The target is an acyl-CoA thioesterase from Gammaproteobacteria.

Target sequence: MIELEATVEVLVAYHDCDPAGVVWHGNYLRYFDEARCVLLDKINYGYTEMEKAGHVWPVIDANVRYLKAVGFDEKIQVTARLEEYEYRLKLSYQVHNSAGALVTKGMTVQVAVNKETEEMCMGSPRVLFERLGIEYV

Starting nanobody, numbered sequentially along the chain: QVQLQESGGGLVQAGGSLRLSCAVSGIAIINFRMYWYRQAPGKQRELVAIITPGGLTWYADSAKGRFTISRDNTKNTVYLQMDNLKPEDTAVYYCNAKDRSNDYWGQGTQVTVSS

Backbone model:
Amino acid sequence: MIELEATVEVLVAYHDCDPAGVVWHGNYLRYFDEARCVLLDKINYGYTEMEKAGHVWPVIDANVRYLKAVGFDEKIQVTARLEEYEYRLKLSYQVHNSAGALVTKGMTVQVAVNKETEEMCMGSPRVLFERLGIEYV
Amino acid sequence: QVQLQESGGGLVQAGGSLRLSCAVSGIAIINFRMYWYRQAPGKQRELVAIITPGGLTWYADSAKGRFTISRDNTKNTVYLQMDNLKPEDTAVYYCNAKDRSNDYWGQGTQVTVSS
Repeated sequence: MIELEATVEVLVAYHDCDPAGVVWHGNYLRYFDEARCVLLDKINYGYTEMEKAGHVWPVIDANVRYLKAVGFDEKIQVTARLEEYEYRLKLSYQVHNSAGALVTKGMTVQVAVNKETEEMCMGSPRVLFERLGIEYV
Repeated sequence: QVQLQESGGGLVQAGGSLRLSCAVSGIAIINFRMYWYRQAPGKQRELVAIITPGGLTWYADSAKGRFTISRDNTKNTVYLQMDNLKPEDTAVYYCNAKDRSNDYWGQGTQVTVSS
């Protein structure tokens, strides 16, 4: 089992908040995207490297569950964790506030698409396994 | 022409502080992920800290609690504040800027921490 995760710290900006003074629910997807970029950078497989390898990786599924509101000027930690990689790139996300409470969680699924043919890959490209340090089968 | 210019390195005693700067020209850094890497002699380059376009930060375990990455988009500059420096922090420190399609590197600045 591969254990890969990245935790980023967010200081919630005023412009991240809705009129009720809490993080607008859609901004959690942006936080997830930024945390995912950091996770992928740890294995040198960010969007630049994906493109060089001939693939794009659209998000095909996303889920967010909001447990507790987060306000302006709060510090939160967003942890992205690799869950699945063999056929799809599935990540889970957990958001904790400064008190350590879980305030939001989520999930995304991405699929590799060949950039030239525009065809969805049946399994994840070999380069992903190489960057994870796993034998490709 | 894109240029990343690191500065602020030098010789410092253990326990001391340095502030590195990475001044960027030729692009606006606002939409770039900004990175600090370091490389000690005979070792592989290692990632030290990241700051995203949205201001989210990440630190390697060796840097947590001692180093602070920040950005000033109006000055097109990224900083690495390094406190409580240790001899093992001795390395050349590199600034790196990435977006979806681009990957730009600075030339590096030497940091030497004496015991």

All structures and binding outcomes here are predictions, with no experimental measurements behind them.

The first design makes the substitution L56G in the binder's CDR2, where leucine rests against the target's strand residues Val8 and Val10 and helix residue Glu34. The predicted effect is positive, and Gly56 is carried forward. Glycine only grazes this patch, while the binder's Arg100 gains contact with target Tyr47. Losing hydrophobic contact usually costs something, so the leucine may have been crowding the loop against the target.

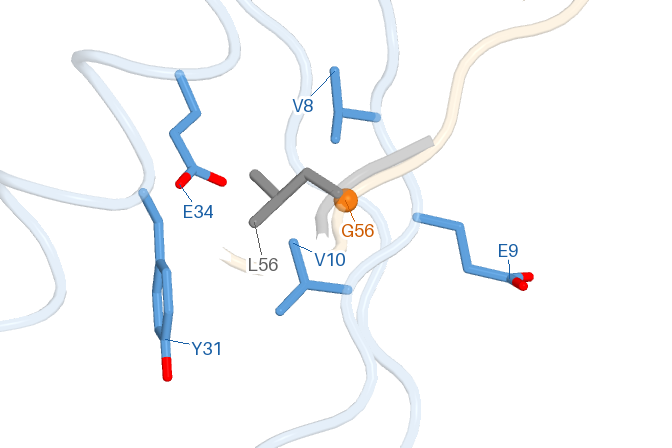
L56G near target Val8, Glu9, Val10 and Glu34, with the old side chain gray, the new one orange and target residues blue. Dashes in these pictures mark polar contacts in a single prediction; a bond that most other predictions lack is treated as absent in the text.

Next comes W58F, also in CDR2, replacing a tryptophan that lies against target Val38 and Lys42. This design is a poorer predicted binder than the best design so far, so Trp58 stays. Phenylalanine keeps Val38 but loses Lys42, suggesting that the larger ring is needed to span both helix residues.

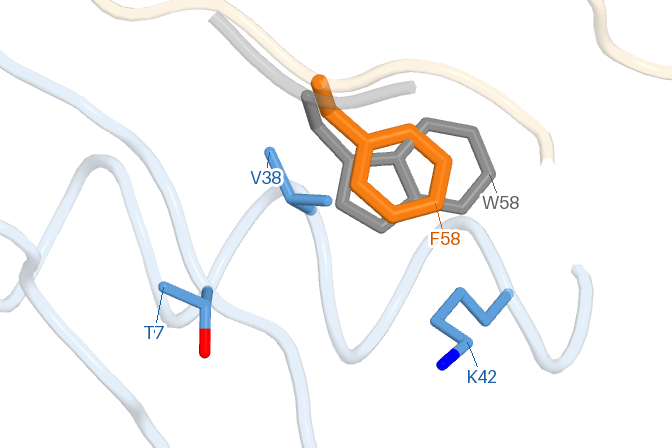
W58F with target Val38 and Lys42.

In CDR3, R100D reverses the charge of a residue touching target Tyr47. The calculation shows no clear preference, and Arg100 is retained. Aspartate merely brushes target Tyr47 and Thr48, so the arginine's contact probably contributes little.

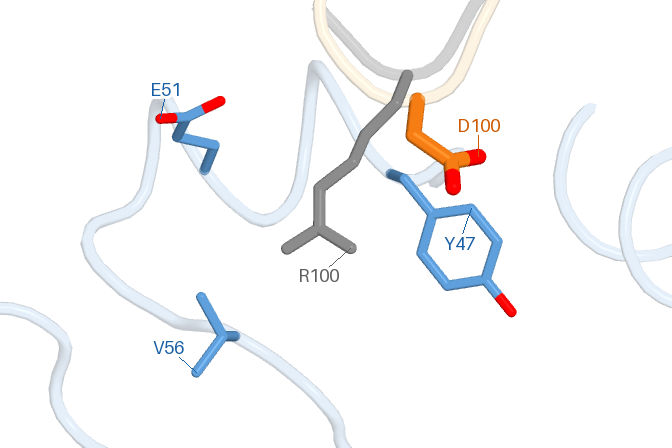
R100D with target Tyr47, Glu51 and Val56.

G56Y puts an aromatic ring where the binder's glycine skims target Val8, Glu9, Val10 and Glu34. The predicted effect is strongly negative, and glycine stays. Tyrosine reaches target Thr7, but the binder shifts: its Ile50 loses target Val38, and its Thr52 loses both its hydrogen bond and its packing with Glu34. The ring apparently cannot fit without displacing CDR2.

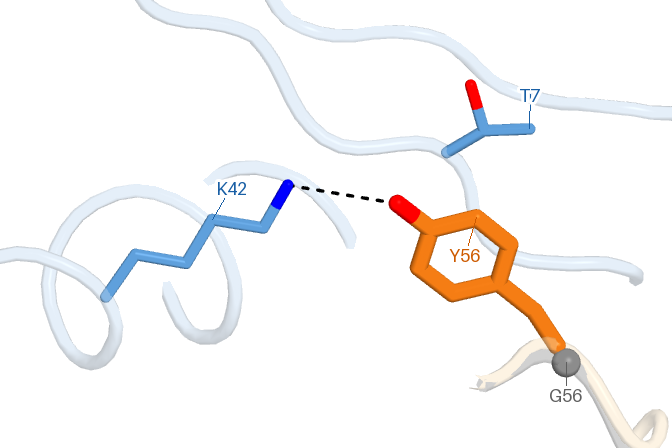
G56Y with target Thr7 and Lys42, the old binder overlaid on the new pose.

G54Y changes another CDR2 glycine, whose backbone hydrogen-bonds to target Glu34. Predicted binding is about the same, so Gly54 remains. Tyrosine preserves the backbone bond and adds contact with target Arg30 and Glu34. There seems to be room for a ring here, though the added contact brings no evident benefit.

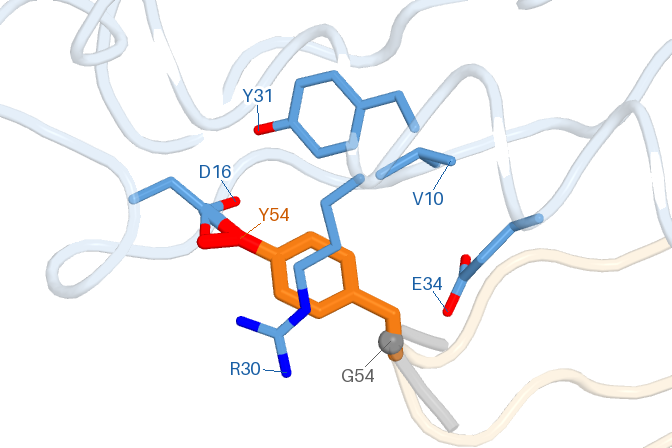
G54Y with target Arg30, Tyr31 and Glu34.

In CDR1, R33K replaces an arginine that touches target Cys37 and forms a salt bridge with Asp41. The calculation disfavors it, and Arg33 stays. Lysine keeps the salt bridge but loses Cys37. The binder's CDR3 contacts change too: Lys98 pairs with target Glu49, the Asp99 backbone bonds to Thr48, and Arg100 leaves Tyr47. Positive charge alone appears insufficient at position 33, where arginine's broad, flat tip may fit the helix better.

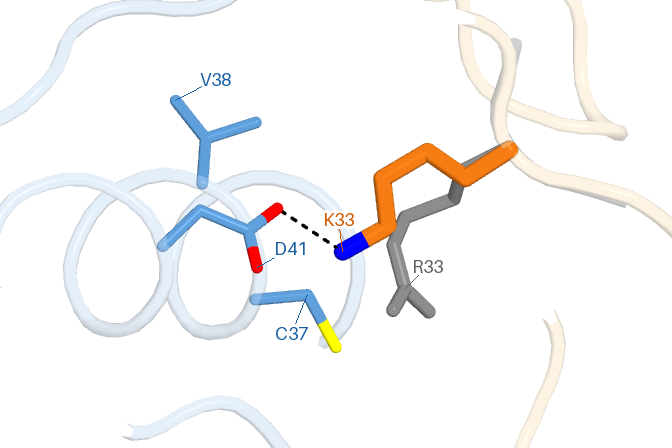
R33K with target Cys37, Val38 and Asp41.

T57R alters a CDR2 residue joined to target Glu9 by a backbone-to-backbone hydrogen bond. The predicted effect is neutral, and threonine is kept. Arginine makes the same bond and forms no salt bridge with the glutamate. A main-chain interaction can plausibly survive a very different side chain.

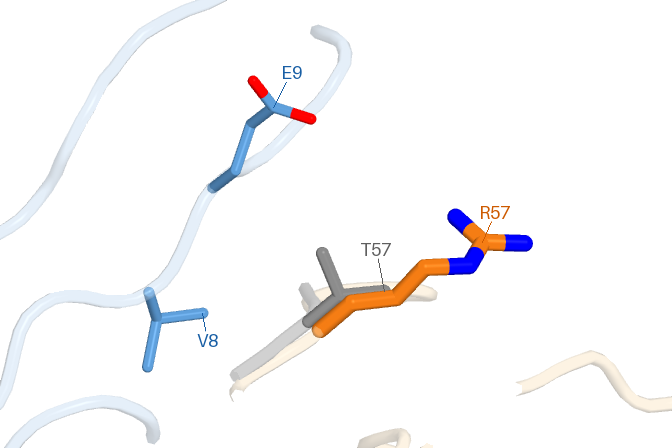
T57R with target Val8 and Glu9.

P53I replaces a CDR2 proline that makes only glancing contact with target Glu34. The result is a better predicted binder and becomes the best design so far. Isoleucine is just as marginal a contact. Farther away, binder Lys98 gains a salt bridge with target Glu49 and the Asp99 backbone bonds to Thr48, while Arg100 leaves Tyr47. Those changes also accompanied the disfavored R33K, so the contacts do not explain the gain. Removing proline's backbone constraint may let the loop settle more comfortably.

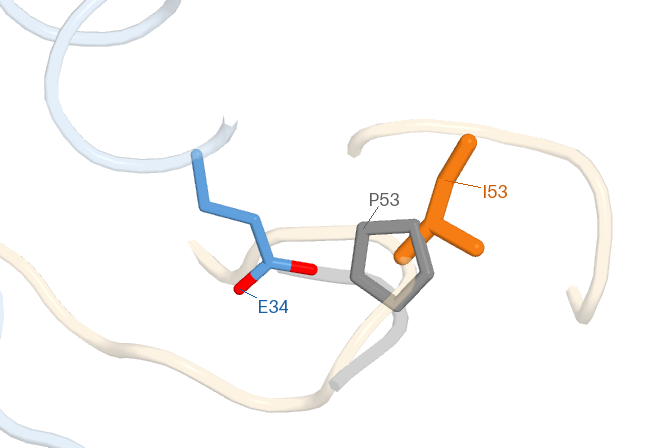
P53I with target Glu34.

With Ile53 in place, D99Y changes the CDR3 aspartate whose backbone hydrogen-bonds to target Thr48. Here the predicted effect is negative, and Asp99 is retained. Tyrosine hardly reaches Thr48 and the bond disappears, although binder Ser101 gains contact with target Glu51. The substitution may reshape the loop unfavorably.

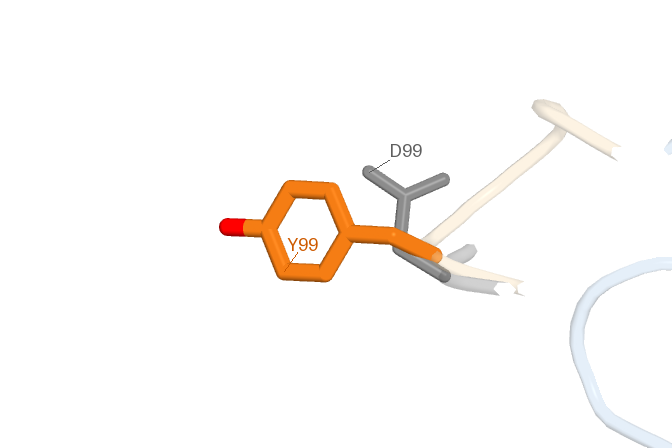
D99Y, with no target residue near enough to be drawn.

G56L restores the original leucine, now alongside Ile53, where glycine lightly touches the target's Val8 to Val10 stretch and Glu34. It is a much poorer predicted binder, so Gly56 stays. Leucine recovers its contacts with target Val8, Val10 and Glu34. With both leucine and tyrosine faring worse than glycine, the likely lesson is that bulk here obstructs a close fit, even when it adds contact.

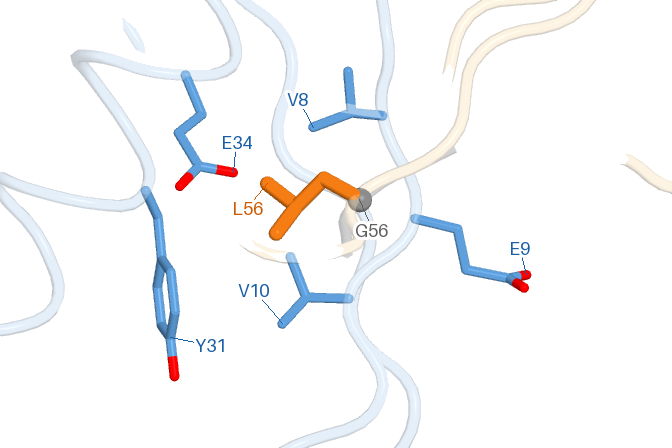
G56L with target Val8, Glu9, Val10 and Glu34.

K98H replaces the CDR3 lysine that forms a salt bridge with target Glu49. This design is disfavored by the calculation, leaving Lys98 in place. Histidine hydrogen-bonds to target Asp41 instead, binder Arg100 lies against Glu51, and binder Asp103 is no longer close to the like-charged Glu49. Shorter and mostly uncharged, histidine probably complements this acidic surface less well than lysine.

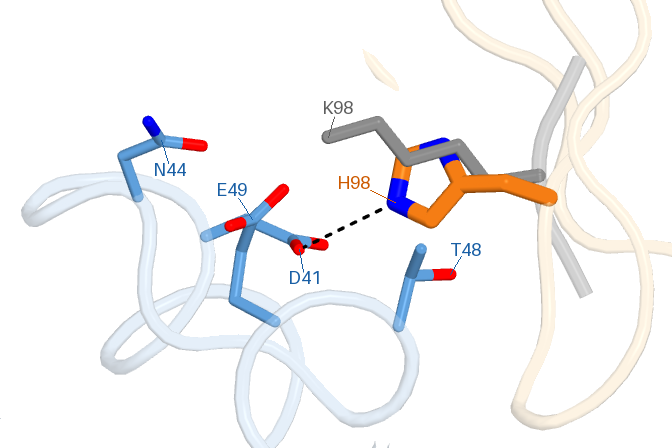
K98H with target Asp41, Thr48 and Glu49.

I30E introduces a negative charge at a CDR1 position with no lasting target contact. Predicted binding is essentially unchanged, and Ile30 remains. Glutamate finds no steady partner either, as expected for a position outside the interface.

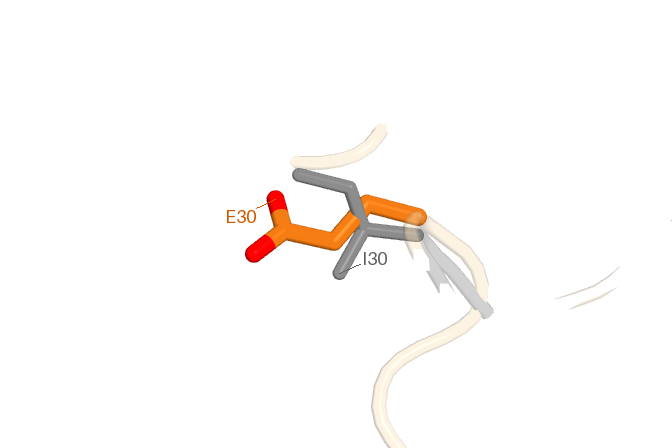
I30E, with no target residue within drawing range.

R100Y replaces the CDR3 arginine, which in the best design so far forms a salt bridge with target Glu51. The calculation rates the two about equally, so arginine stays. Tyrosine lies against target Tyr47, and the binder's Asp99 loses its backbone bond to Thr48. Since arginine, aspartate and tyrosine all perform similarly, position 100 appears tolerant.

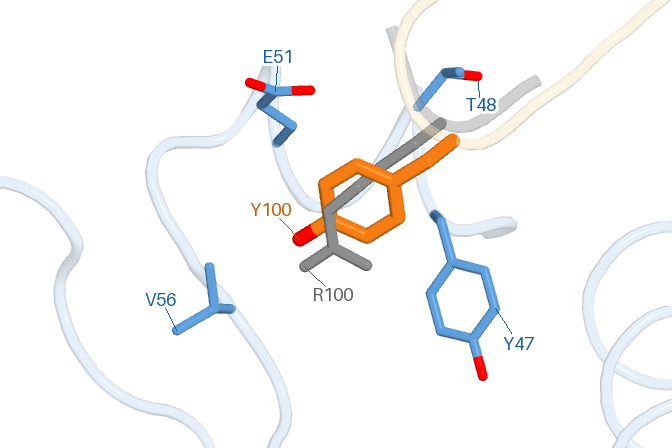
R100Y with target Tyr47, Thr48 and Glu51.

Back in CDR2, T52R replaces a threonine that nestles against target Glu34 and hydrogen-bonds to it. The predicted effect is sharply negative, and Thr52 is kept. The calculation cannot place this binder reliably, so its contacts are unknown. Although arginine could in principle pair with glutamate, it is probably too large for the space threonine occupies.

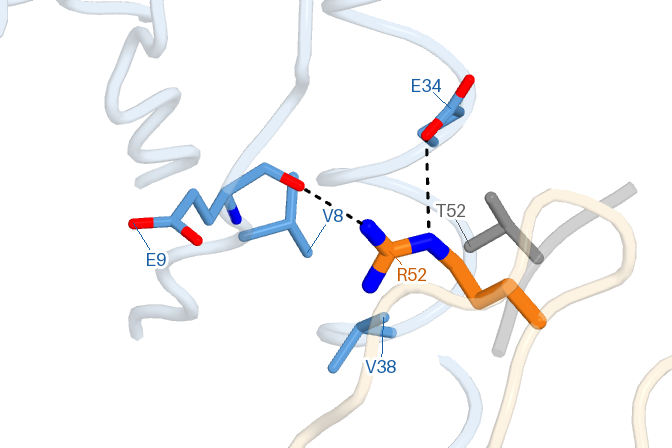
T52R with target Val8, Glu9, Glu34 and Val38.

Y35L changes a CDR1 tyrosine that touches target Asp41 and hydrogen-bonds to it. The calculation strongly favors this design, which becomes the best design so far. Leucine keeps the contact without the hydrogen bond. The binder's framework residue Leu47 now meets target Asp41 and Lys42, and binder Lys98 also lies against Asp41. Meanwhile, CDR3 gives up the Lys98 salt bridge to target Glu49, the Asp99 bond to Thr48 and the Arg100 salt bridge to Glu51. The smaller side chain probably lets the target helix sit closer to the nanobody, a fit worth more than the lost polar interactions.

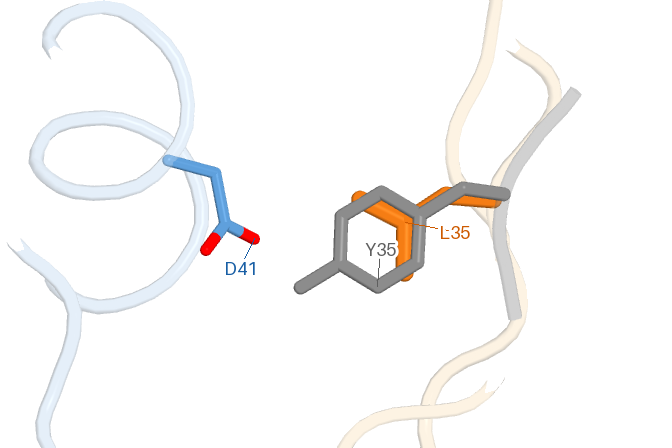
Y35L with target Asp41.

On this Leu35 background, T57H again changes the CDR2 threonine whose backbone bonds to that of target Glu9. The predicted effect is negligible, and Thr57 stays. Histidine retains the bond, and binder Asp103 gains contact with target Thr48. As with arginine, the backbone seems to do the work at this position.

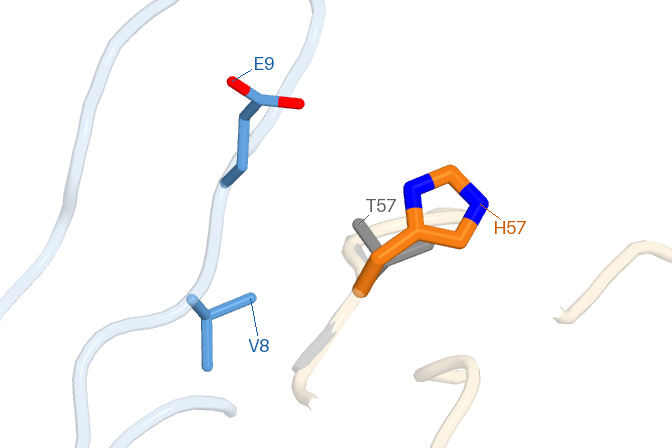
T57H with target Val8 and Glu9.

I50L exchanges a CDR2 isoleucine, now touching target Val38 and Asp41, for its isomer. This gives a poorer predicted binder, so Ile50 is retained. Leucine keeps Val38 but loses Asp41. The two side chains have the same size and similar hydrophobicity, which points to the position of the branch as the deciding feature.

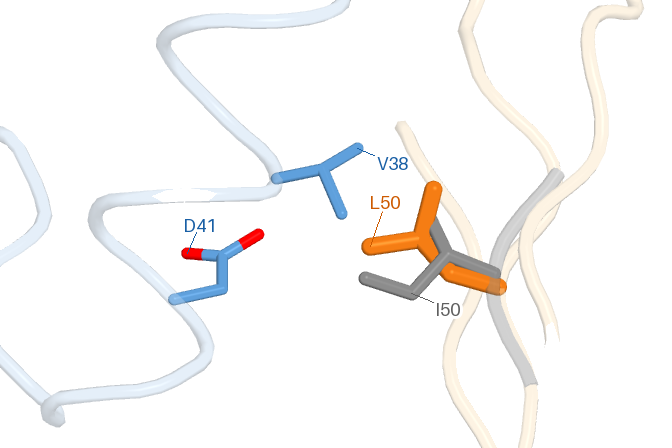
I50L with target Val38 and Asp41.

The best design overall combines L56G, P53I and Y35L. It is a much better predicted binder than the starting nanobody, and its interface is modelled with confidence.

Final sequence: QVQLQESGGGLVQAGGSLRLSCAVSGIAIINFRMLWYRQAPGKQRELVAIITIGGGTWYADSAKGRFTISRDNTKNTVYLQMDNLKPEDTAVYYCNAKDRSNDYWGQGTQVTVSS

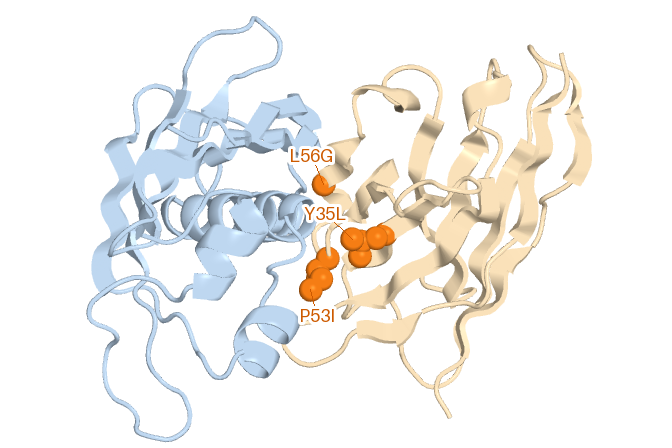
The whole final complex, with the target pale blue, the binder pale orange and side chains that differ from the start as orange spheres.

For this target, the predictions favor a close fit along the helix bearing Glu34, Cys37, Val38, Asp41 and Lys42, with a backbone bond to the strand at Glu9. On the binder, they favor arginine at 33 to reach both Cys37 and Asp41, a small hydrogen-bonding threonine at 52 for Glu34, isoleucine at 50 against Val38 and Asp41, and the broad tryptophan ring at 58 across Val38 and Lys42. Leucine is preferred to tyrosine at 35, apparently allowing binder Leu47 to join the interface. Lysine is preferred to histidine at 98, near the target's acidic residues, and isoleucine to proline at 53, for reasons the contacts leave open.

Binder positions 54 and 57 bond through their backbones and tolerate the side chains tried, while 30 and 100 also show little preference. The calculations argue against bulk at 56, where glycine does best, against arginine at 52 and against tyrosine at 99. They also discourage assuming that similar residues are interchangeable at 33, 50 and 58, or that extra contacts alone will improve predicted binding.